Designing a minibinder for a bacterial winged helix-turn-helix transcriptional regulator

The target is a bacterial winged helix-turn-helix transcriptional regulator: MLELTRPDGKTVTFNCPVEASLSVVAGKWKLVILWYLRSSILRFSELRRAMPDVTQQMLTAQLRELEADGVVKRRVYPQVPPKVEYSITEFGRTLDPLVDEMYRWGGVYIAHMRGHAEKRSRRQKR

The starting binder is: DRYDDSNDGLIKALAAAAYDFESAVESGSDYRDDLRRFERFLSEARERAKNSPKVRKFYEAYREFLREVLREISQ

Here is the predicted structure of the unmutated complex.
């Protein structure tokens, strides 16, 4: 059993490191957010535009969680109204190989499913 | 004096709290904790404004920003 104190002061326990990874990147949108932030500093509206299926409430929650885990940081410009930009932290950069592998494997999956559909189409023509 | 060392930090914290409060209002989320946090930083900025014209300028701007967002809620 592995035990950690998170940046927000809460204690969590894990049976293996894979569970720790999931505690950071689980959820529908977190790895997609990291994909868009890997090469760019973006405002909230730019992230919304890149991910049109995410709601404002969901994107806000996902970004707050990534920030609390120390993976994403906000830069706040104290003008009125305030301007906020999101970027990956130095620690968050350690996730880049995982994000890249997720992208690569997603391509493998898509190719697999296309081949599966082609096999069914040929059988139906018979 | 240490007041000047933390004034930019307070101004950034105030702006972040204002952003979080308005975002919660716009999304229809429960904004009560965000409002309390924003009001806390405004109170701190009010006290610092006594000794910092820079903090005073931001305090006044964000106080008016709070009033504007509250008017939106009351509609």
């Amino acid at each position: 059993m592995l035990e950690l104190t998170r940046p927000d002061g809460k204690t969590v326990t894990f049976n293996c490191p894979v569970e720790a990874s999931l505690s950071v990147v689980a959820g529908k949108w977190k790895l997609v957010i990291l994909w868009y932030l890997r090469s760019s500093i973006l405002r909230f509206s730019e992230l919304r535009r890149a991910m049109p299926d995410v709601t404002q409430q969901m994107l806000t929650a996902q970004l707050r969680e990534l920030e609390a885990d120390g993976v994403v940081k906000r830069r706040v410009y104290p003008q009125v109204p305030p301007k906020v930009e999101y970027s990956i932290t130095e620690f968050g950069r350690t996730l880049d190989p995982l994000v890249d592998e997720m992208y690569r494997w997603g391509g493998v999956y898509i190719a697999h499913m296309r081949g599966h559909a082609e096999k069914r189409s040929r059988r139906q023509k018979r | 004096d240490r007041y000047d060392d933390s004034n930019d930090g307070l101004i950034k914290a105030l702006a972040a709290a204002a952003y979080d409060f308005e975002s919660a209002v716009e999304s229809g989320s429960d904004y009560r904790d965000d409002l309390r946090r924003f009001e806390r930083f405004l109170s701190e900025a009010r006290e610092r404004a006594k000794n910092s014209p820079k903090v005073r300028k931001f305090y006044e701007a964000y106080r008016e920003f709070l009033r504007e967002v509250l008017r939106e809620i009351s509609q």

All structures here are computed, and each effect on binding is a judgment drawn from a modelled interface, not a measurement.

What does D20E do to the starting binder, whose Asp20 in helix 1 forms salt bridges with target Arg64 and Arg74? It is predicted to be deleterious, and the binder can no longer be placed reliably. Glutamate keeps the charge but is one carbon longer, so the arginine pair probably needs the carboxylate at a particular distance.

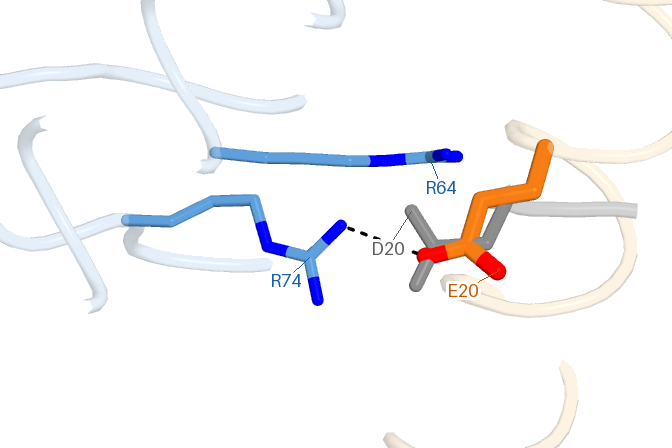
D20E beside target Arg64 and Arg74, with the old side chain gray, the new one orange and target residues blue. The close-ups each come from a single predicted structure, whose polar contacts are dashed; some don't hold up in repeat predictions, and the text doesn't count them.

How does Y19L fare, given that Tyr19 in helix 1 rests against target Pro82 and Val84? The design is predicted to bind more weakly, and its position becomes uncertain. Leucine is hydrophobic, but likely lacks the reach and flat face with which the ring covers this patch.

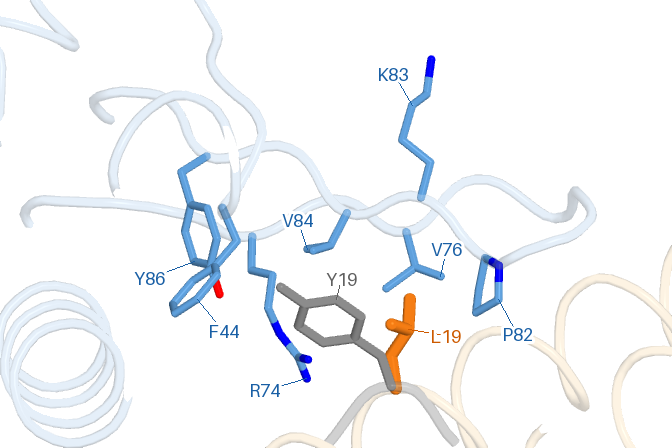
Y19L with target Phe44, Arg74, Val76, Pro82, Lys83, Val84 and Tyr86.

What about A61Y+Y62D in helix 3? Ala61 grazes target Val80, while Tyr62 lies against Val80 and Pro82 and hydrogen-bonds to the Gln79 backbone. The pair is predicted to be strongly deleterious, with no dependable binding arrangement. Aspartate may suit this nonpolar target loop poorly, and the new tyrosine may crowd it.

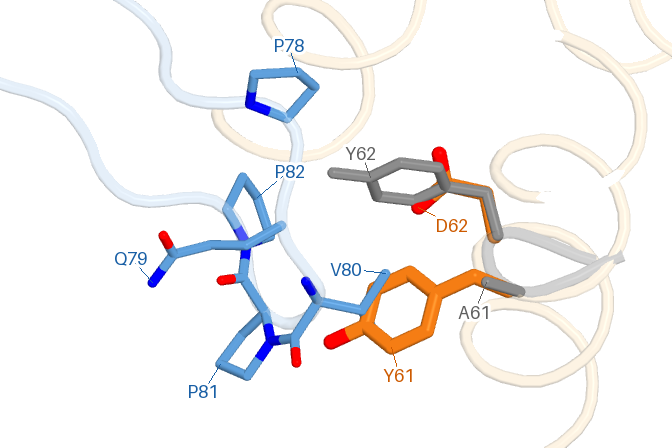
A61Y+Y62D laid onto the earlier design's pose, near target Pro78 through Pro82.

What follows from K12L+A16V+D20E+F58W? Lys12 brushes target Val76, Ala16 brushes Arg74 and Val76, Asp20 pairs with the arginines, and Phe58 in helix 3 leans on Pro78. Weaker binding is predicted, and the placement is unreliable. D20E was unfavorable alone and could account for this, so little can be said of the other substitutions.

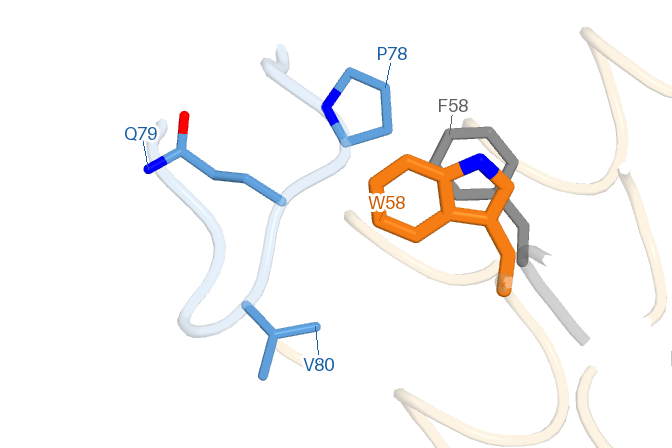
F58W with target Pro78, Gln79 and Val80.

How does D34Q+Y62A compare with the start? Asp34 in helix 2 has no persistent target contact here, whereas Tyr62 engages the loop at Gln79, Val80 and Pro82. The design is predicted to bind more weakly and has no clear docking position. Losing the ring and its hydrogen bond is a plausible cause, though Gln34 may contribute.

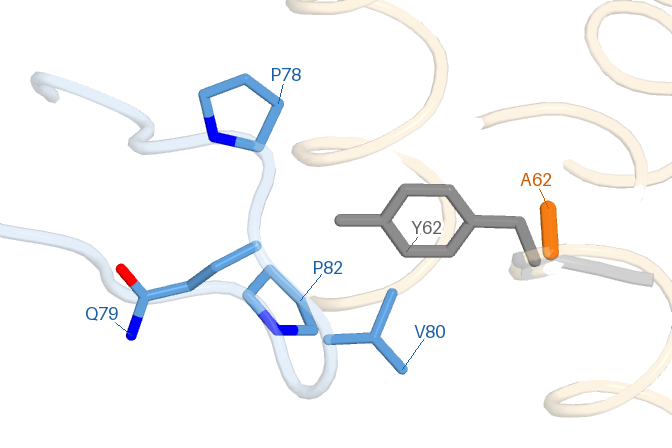
Y62A laid onto the earlier design's pose, near target Pro78, Gln79, Val80 and Pro82.

What happens with I11S+F58S, which replaces helix 1 and helix 3 residues that both press on target Pro78? The change is predicted to be deleterious, leaving the complex poorly defined. Small, polar serines probably cannot cover the proline ring as the hydrophobic side chains do.

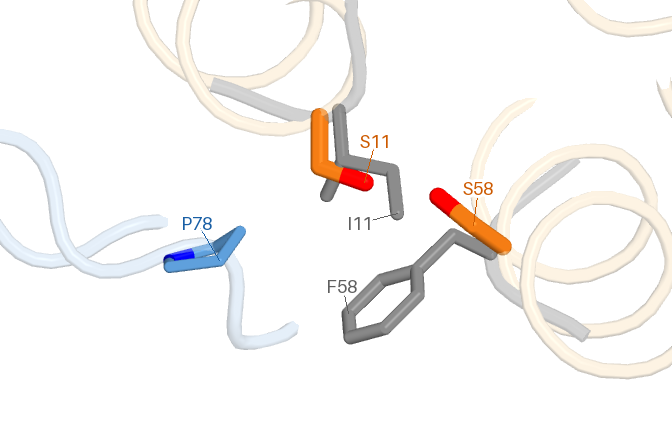
I11S+F58S laid onto the earlier design's pose, beside target Pro78.

And A15P+D20E, where Ala15 in helix 1 sits against target Pro78 and Asp20 bridges Arg64 and Arg74? Much weaker binding is predicted, without a trustworthy placement. The setback exceeds that of D20E alone, possibly because proline distorts the helix where it meets the target.

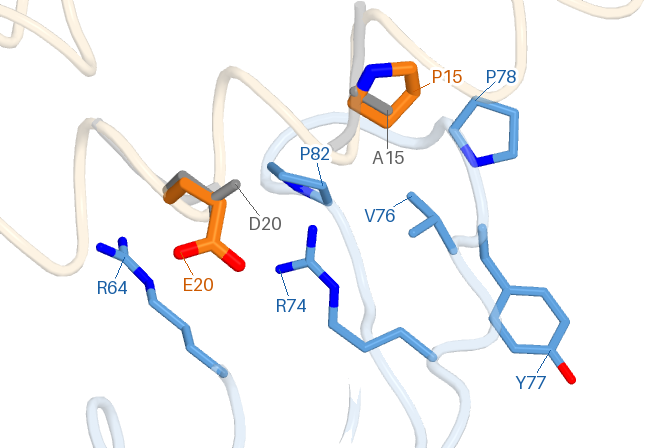
A15P+D20E laid onto the earlier design's pose, near target Arg64, Arg74, Val76, Tyr77, Pro78 and Pro82.

What is the effect of K12I, at a helix 1 lysine that only skims target Val76? It is predicted to be strongly beneficial, making this the best design so far. Ile12 settles against target Pro78, and binder Tyr62 gains a hydrogen bond to the Pro78 backbone. A branched hydrophobic side chain likely suits this nonpolar spot better than a flexible, charged one. The earlier leucine here came with other substitutions, so it offers no fair comparison.

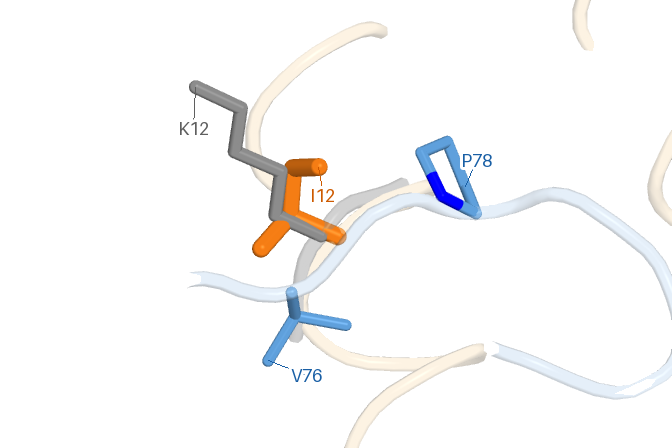
K12I with target Val76 and Pro78.

With K12I carried forward, what does A15L do where Ala15 meets target Pro78? It is predicted to be strongly deleterious, and the binder loses its defined position. The helix probably lies too close to the target loop to admit a leucine.

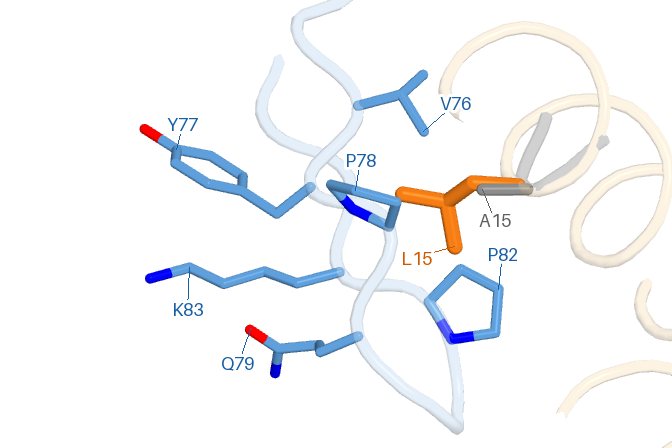
A15L laid onto the earlier design's pose, near target Val76, Tyr77, Pro78, Gln79, Pro82 and Lys83.

How does I11S+A16D fare, when Ile11 contacts target Pro78 and Ala16 now rests on Val76? The design is predicted to bind far more weakly, with no reliable arrangement. Both substitutions put polar groups against nonpolar surface, and burying aspartate could be especially costly, but their effects are not separated.

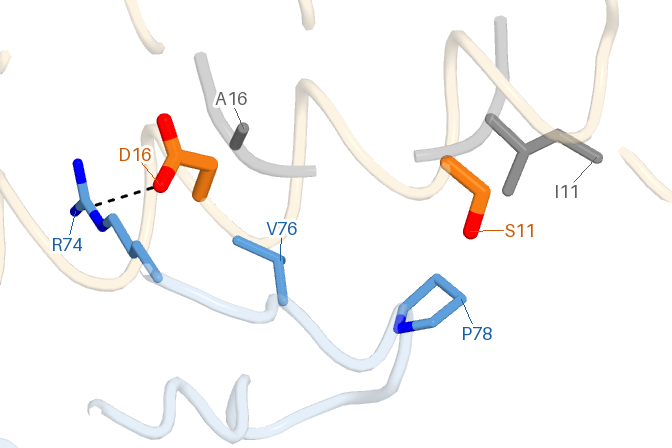
I11S+A16D with target Arg74, Val76 and Pro78.

What about D34Q alone, now that Asp34 forms a salt bridge with target Arg64 in the best design so far? The substitution is predicted to be deleterious. Gln34 keeps no lasting contact with the target, which suggests that the negative charge is what engages the arginine.

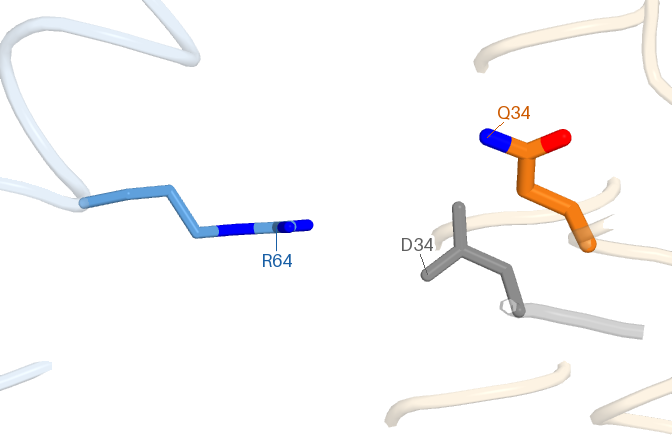
D34Q beside target Arg64.

What comes of E22R+F65M? Glu22 in helix 1 has no regular target contact, and Phe65 in helix 3 lies against target Val80 and Pro81. The design is predicted to bind more tightly and becomes the best so far. Met65 contacts Pro82 and binder Ala61 closes onto Val80, although Tyr62 loses its packing against Pro78. Arg22 stays clear of the target. Flexible methionine may let the loop seat differently, but neither substitution can be credited alone.

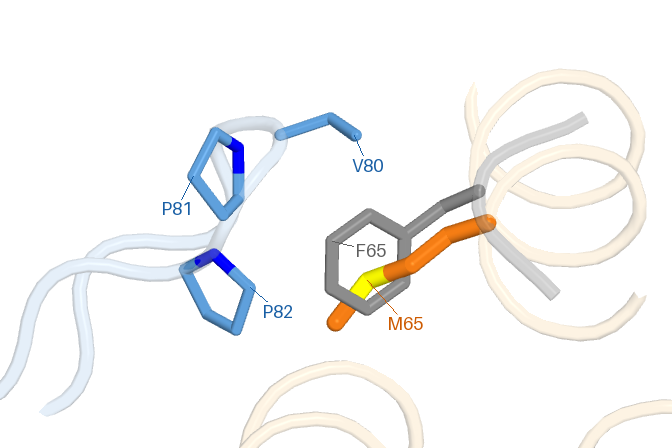
F65M with target Val80, Pro81 and Pro82.

Keeping both, what does Y19D+S29A+D34E+Y62K do? Tyr19 covers target Pro82 and Val84 and hydrogen-bonds to Tyr86, and Ser29, in a binder loop, grazes Gln57. Asp34 pairs with Arg64, and Tyr62 holds the Gln79 backbone, Val80 and Pro82. The set is predicted to be strongly deleterious, and no credible complex emerges. Swapping both tyrosines for charged residues likely strips the cover from the nonpolar patch around Pro82.

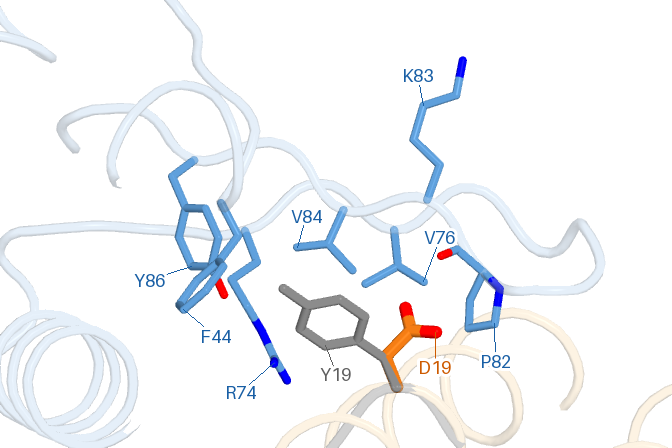
Y19D laid onto the earlier design's pose, near target Phe44, Arg74, Val76, Pro82, Lys83, Val84 and Tyr86.

How does I11M alter a design in which Ile11 presses on target Pro78? Binding is predicted to weaken. Met11 only brushes the proline, while binder Ala15 loses Pro78 and Met65 loses Pro82. New contacts from Glu26 to target Gln56 and from Phe58 to Gln79 apparently do not compensate. Isoleucine's compact branched shape may hold the loop more firmly.

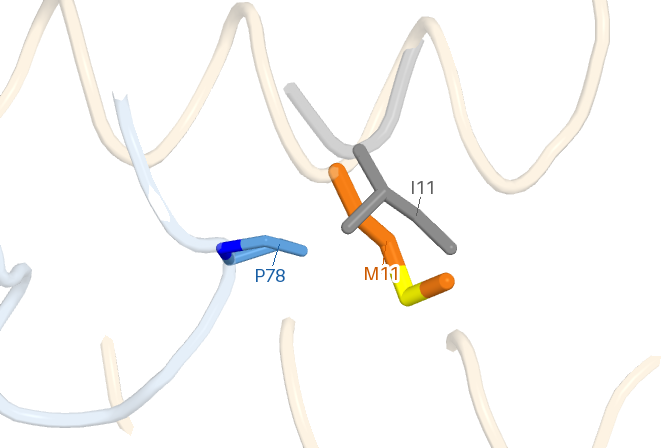
I11M beside target Pro78.

What of A15T+D34E, with Ala15 against target Pro78 and Asp34 paired with Arg64? The combination is predicted to be deleterious. Thr15 contacts Val76 and Pro82 instead, and Glu34 keeps the salt bridge. Binder Phe58 gains Gln79 and Val80, but Asp20 loses its bonds to Arg64 and Met65 loses Pro82. Either larger side chain could be nudging the binder out of register.

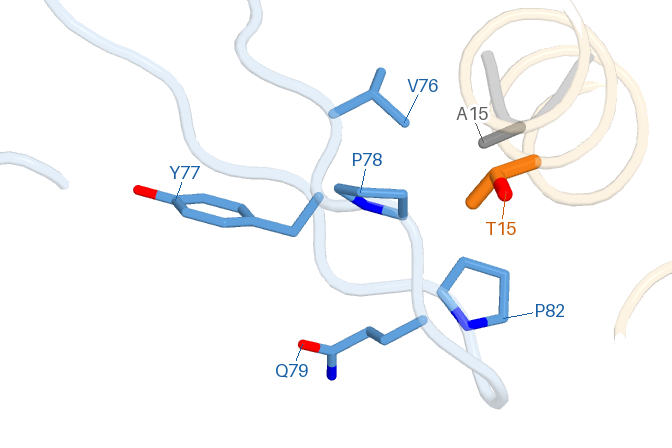
A15T with target Val76, Tyr77, Pro78, Gln79 and Pro82.

What results from S23N+S27G+F58L+V69I? In helix 1, Ser23 skims target Gln56, and Ser27 rests on Gln56 and Gln57. In helix 3, Phe58 leans on Pro78, and Val69 has no stable target contact. The set is predicted to be beneficial, giving a new best design so far. Asn23 lies against Phe44 and forms a backbone hydrogen bond with Gln56 and another hydrogen bond with Thr60. Binder Glu26 also bonds to Gln56. Gly27 and Leu58 touch the target only lightly, Ile69 stays away, and binder Arg37 comes near the like-charged Arg64. The polar network around Asn23 is a plausible source of the gain, though no substitution is isolated.

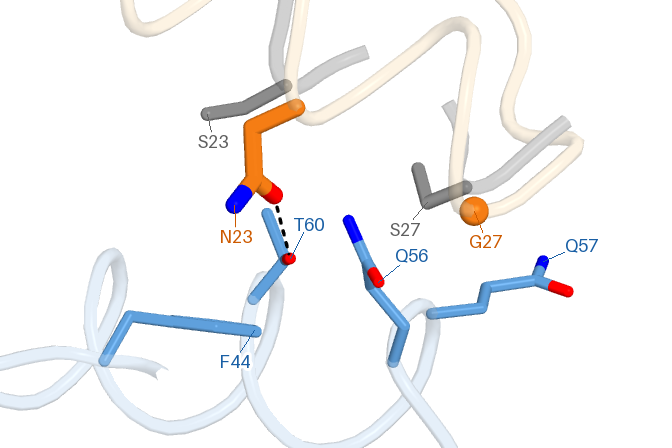
S23N+S27G with target Phe44, Gln56, Gln57 and Thr60.

On that new background, how does A15T+E26D fare, where Ala15 meets target Pro78 and Glu26 hydrogen-bonds to Gln56? It is predicted to bind more weakly. Thr15 touches Val76, Pro78 and Pro82, and binder Leu58 gains Pro78, but Asp26 hardly reaches Gln56. Asn23 loses Phe44 and Thr60, and Tyr62 loses its bond to the Pro78 backbone. Aspartate may be too short, threonine too bulky, or both.

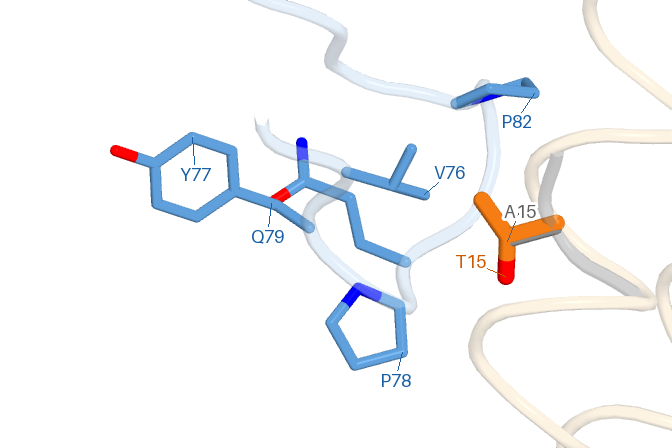
A15T with target Val76, Tyr77, Pro78, Gln79 and Pro82.

What does D20V+S29A+D34E+A61D do? Asp20 bridges target Arg64 and Arg74, Ser29 brushes Gln57, Asp34 pairs with Arg64, and Ala61 rests on Val80. Far weaker binding is predicted, and the binder's position is unresolved. Valine cannot form salt bridges, and Asp61 would put a charge against a hydrophobic residue, so either could be responsible.

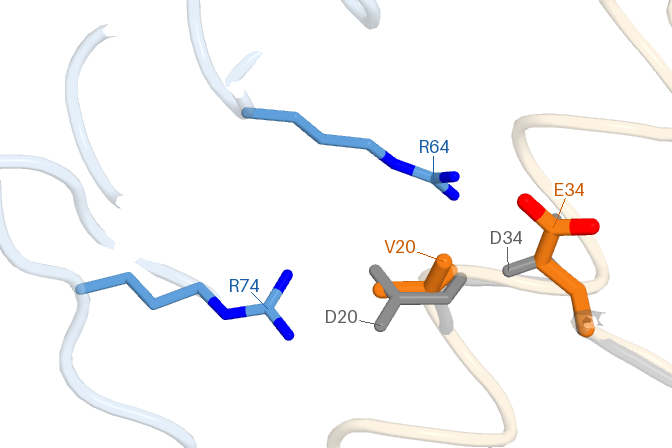
D20V+D34E laid onto the earlier design's pose, near target Arg64 and Arg74.

What happens with A15T+Y19A, when Ala15 contacts target Pro78 and Tyr19 engages Pro82, Val84 and Tyr86? The pair is predicted to be deleterious. Thr15 touches Val76, Pro78 and Pro82, while Ala19 retains only Pro82. Binder Arg22 reaches Pro82 and Ser29 reaches Gln56 and Gln57, but Asn23 and Glu26 lose their hydrogen bonds to the target. Removing the ring may let helix 1 shift, although threonine, present in the other weakened designs with A15T, may share the blame.

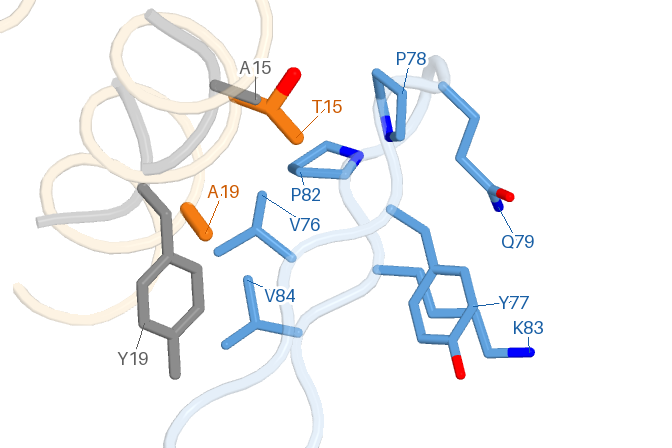
A15T+Y19A with target Val76, Tyr77, Pro78, Gln79, Pro82, Lys83 and Val84.

The best design overall carries K12I+E22R+S23N+S27G+F58L+F65M+V69I. It has a confidently modelled interface and is predicted to bind far more tightly than the start: DRYDDSNDGLIIALAAAAYDFRNAVEGGSDYRDDLRRFERFLSEARERAKNSPKVRKLYEAYREMLREILREISQ

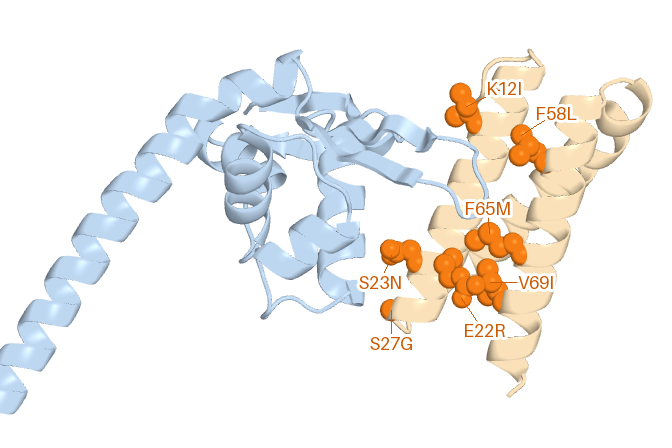
The final complex, with the target pale blue, the binder pale orange and side chains that differ from the start as orange spheres.

For the target's Pro78 to Pro82 loop and its flanking valines, the predictions favor close-fitting nonpolar cover. That means isoleucine at binder positions 11 and 12, although Ile12 is not among the main contacts of the final model, and small alanines at 15, 16 and 61. Tyrosines at 19 and 62 supply both packing and hydrogen bonds, and methionine fits at 65.

For target Arg64 and Arg74, the predictions favor the short aspartate at binder position 20, with another aspartate at 34 facing Arg64. Near target Phe44, Gln56 and Thr60, they favor hydrogen-bonding Asn23 and Glu26, though the evidence comes from combined substitutions. They disfavor bulk or proline at 15, a longer acid at 20, loss of the charge at 34, removal of either tyrosine, and polar or charged side chains in place of the nonpolar cover.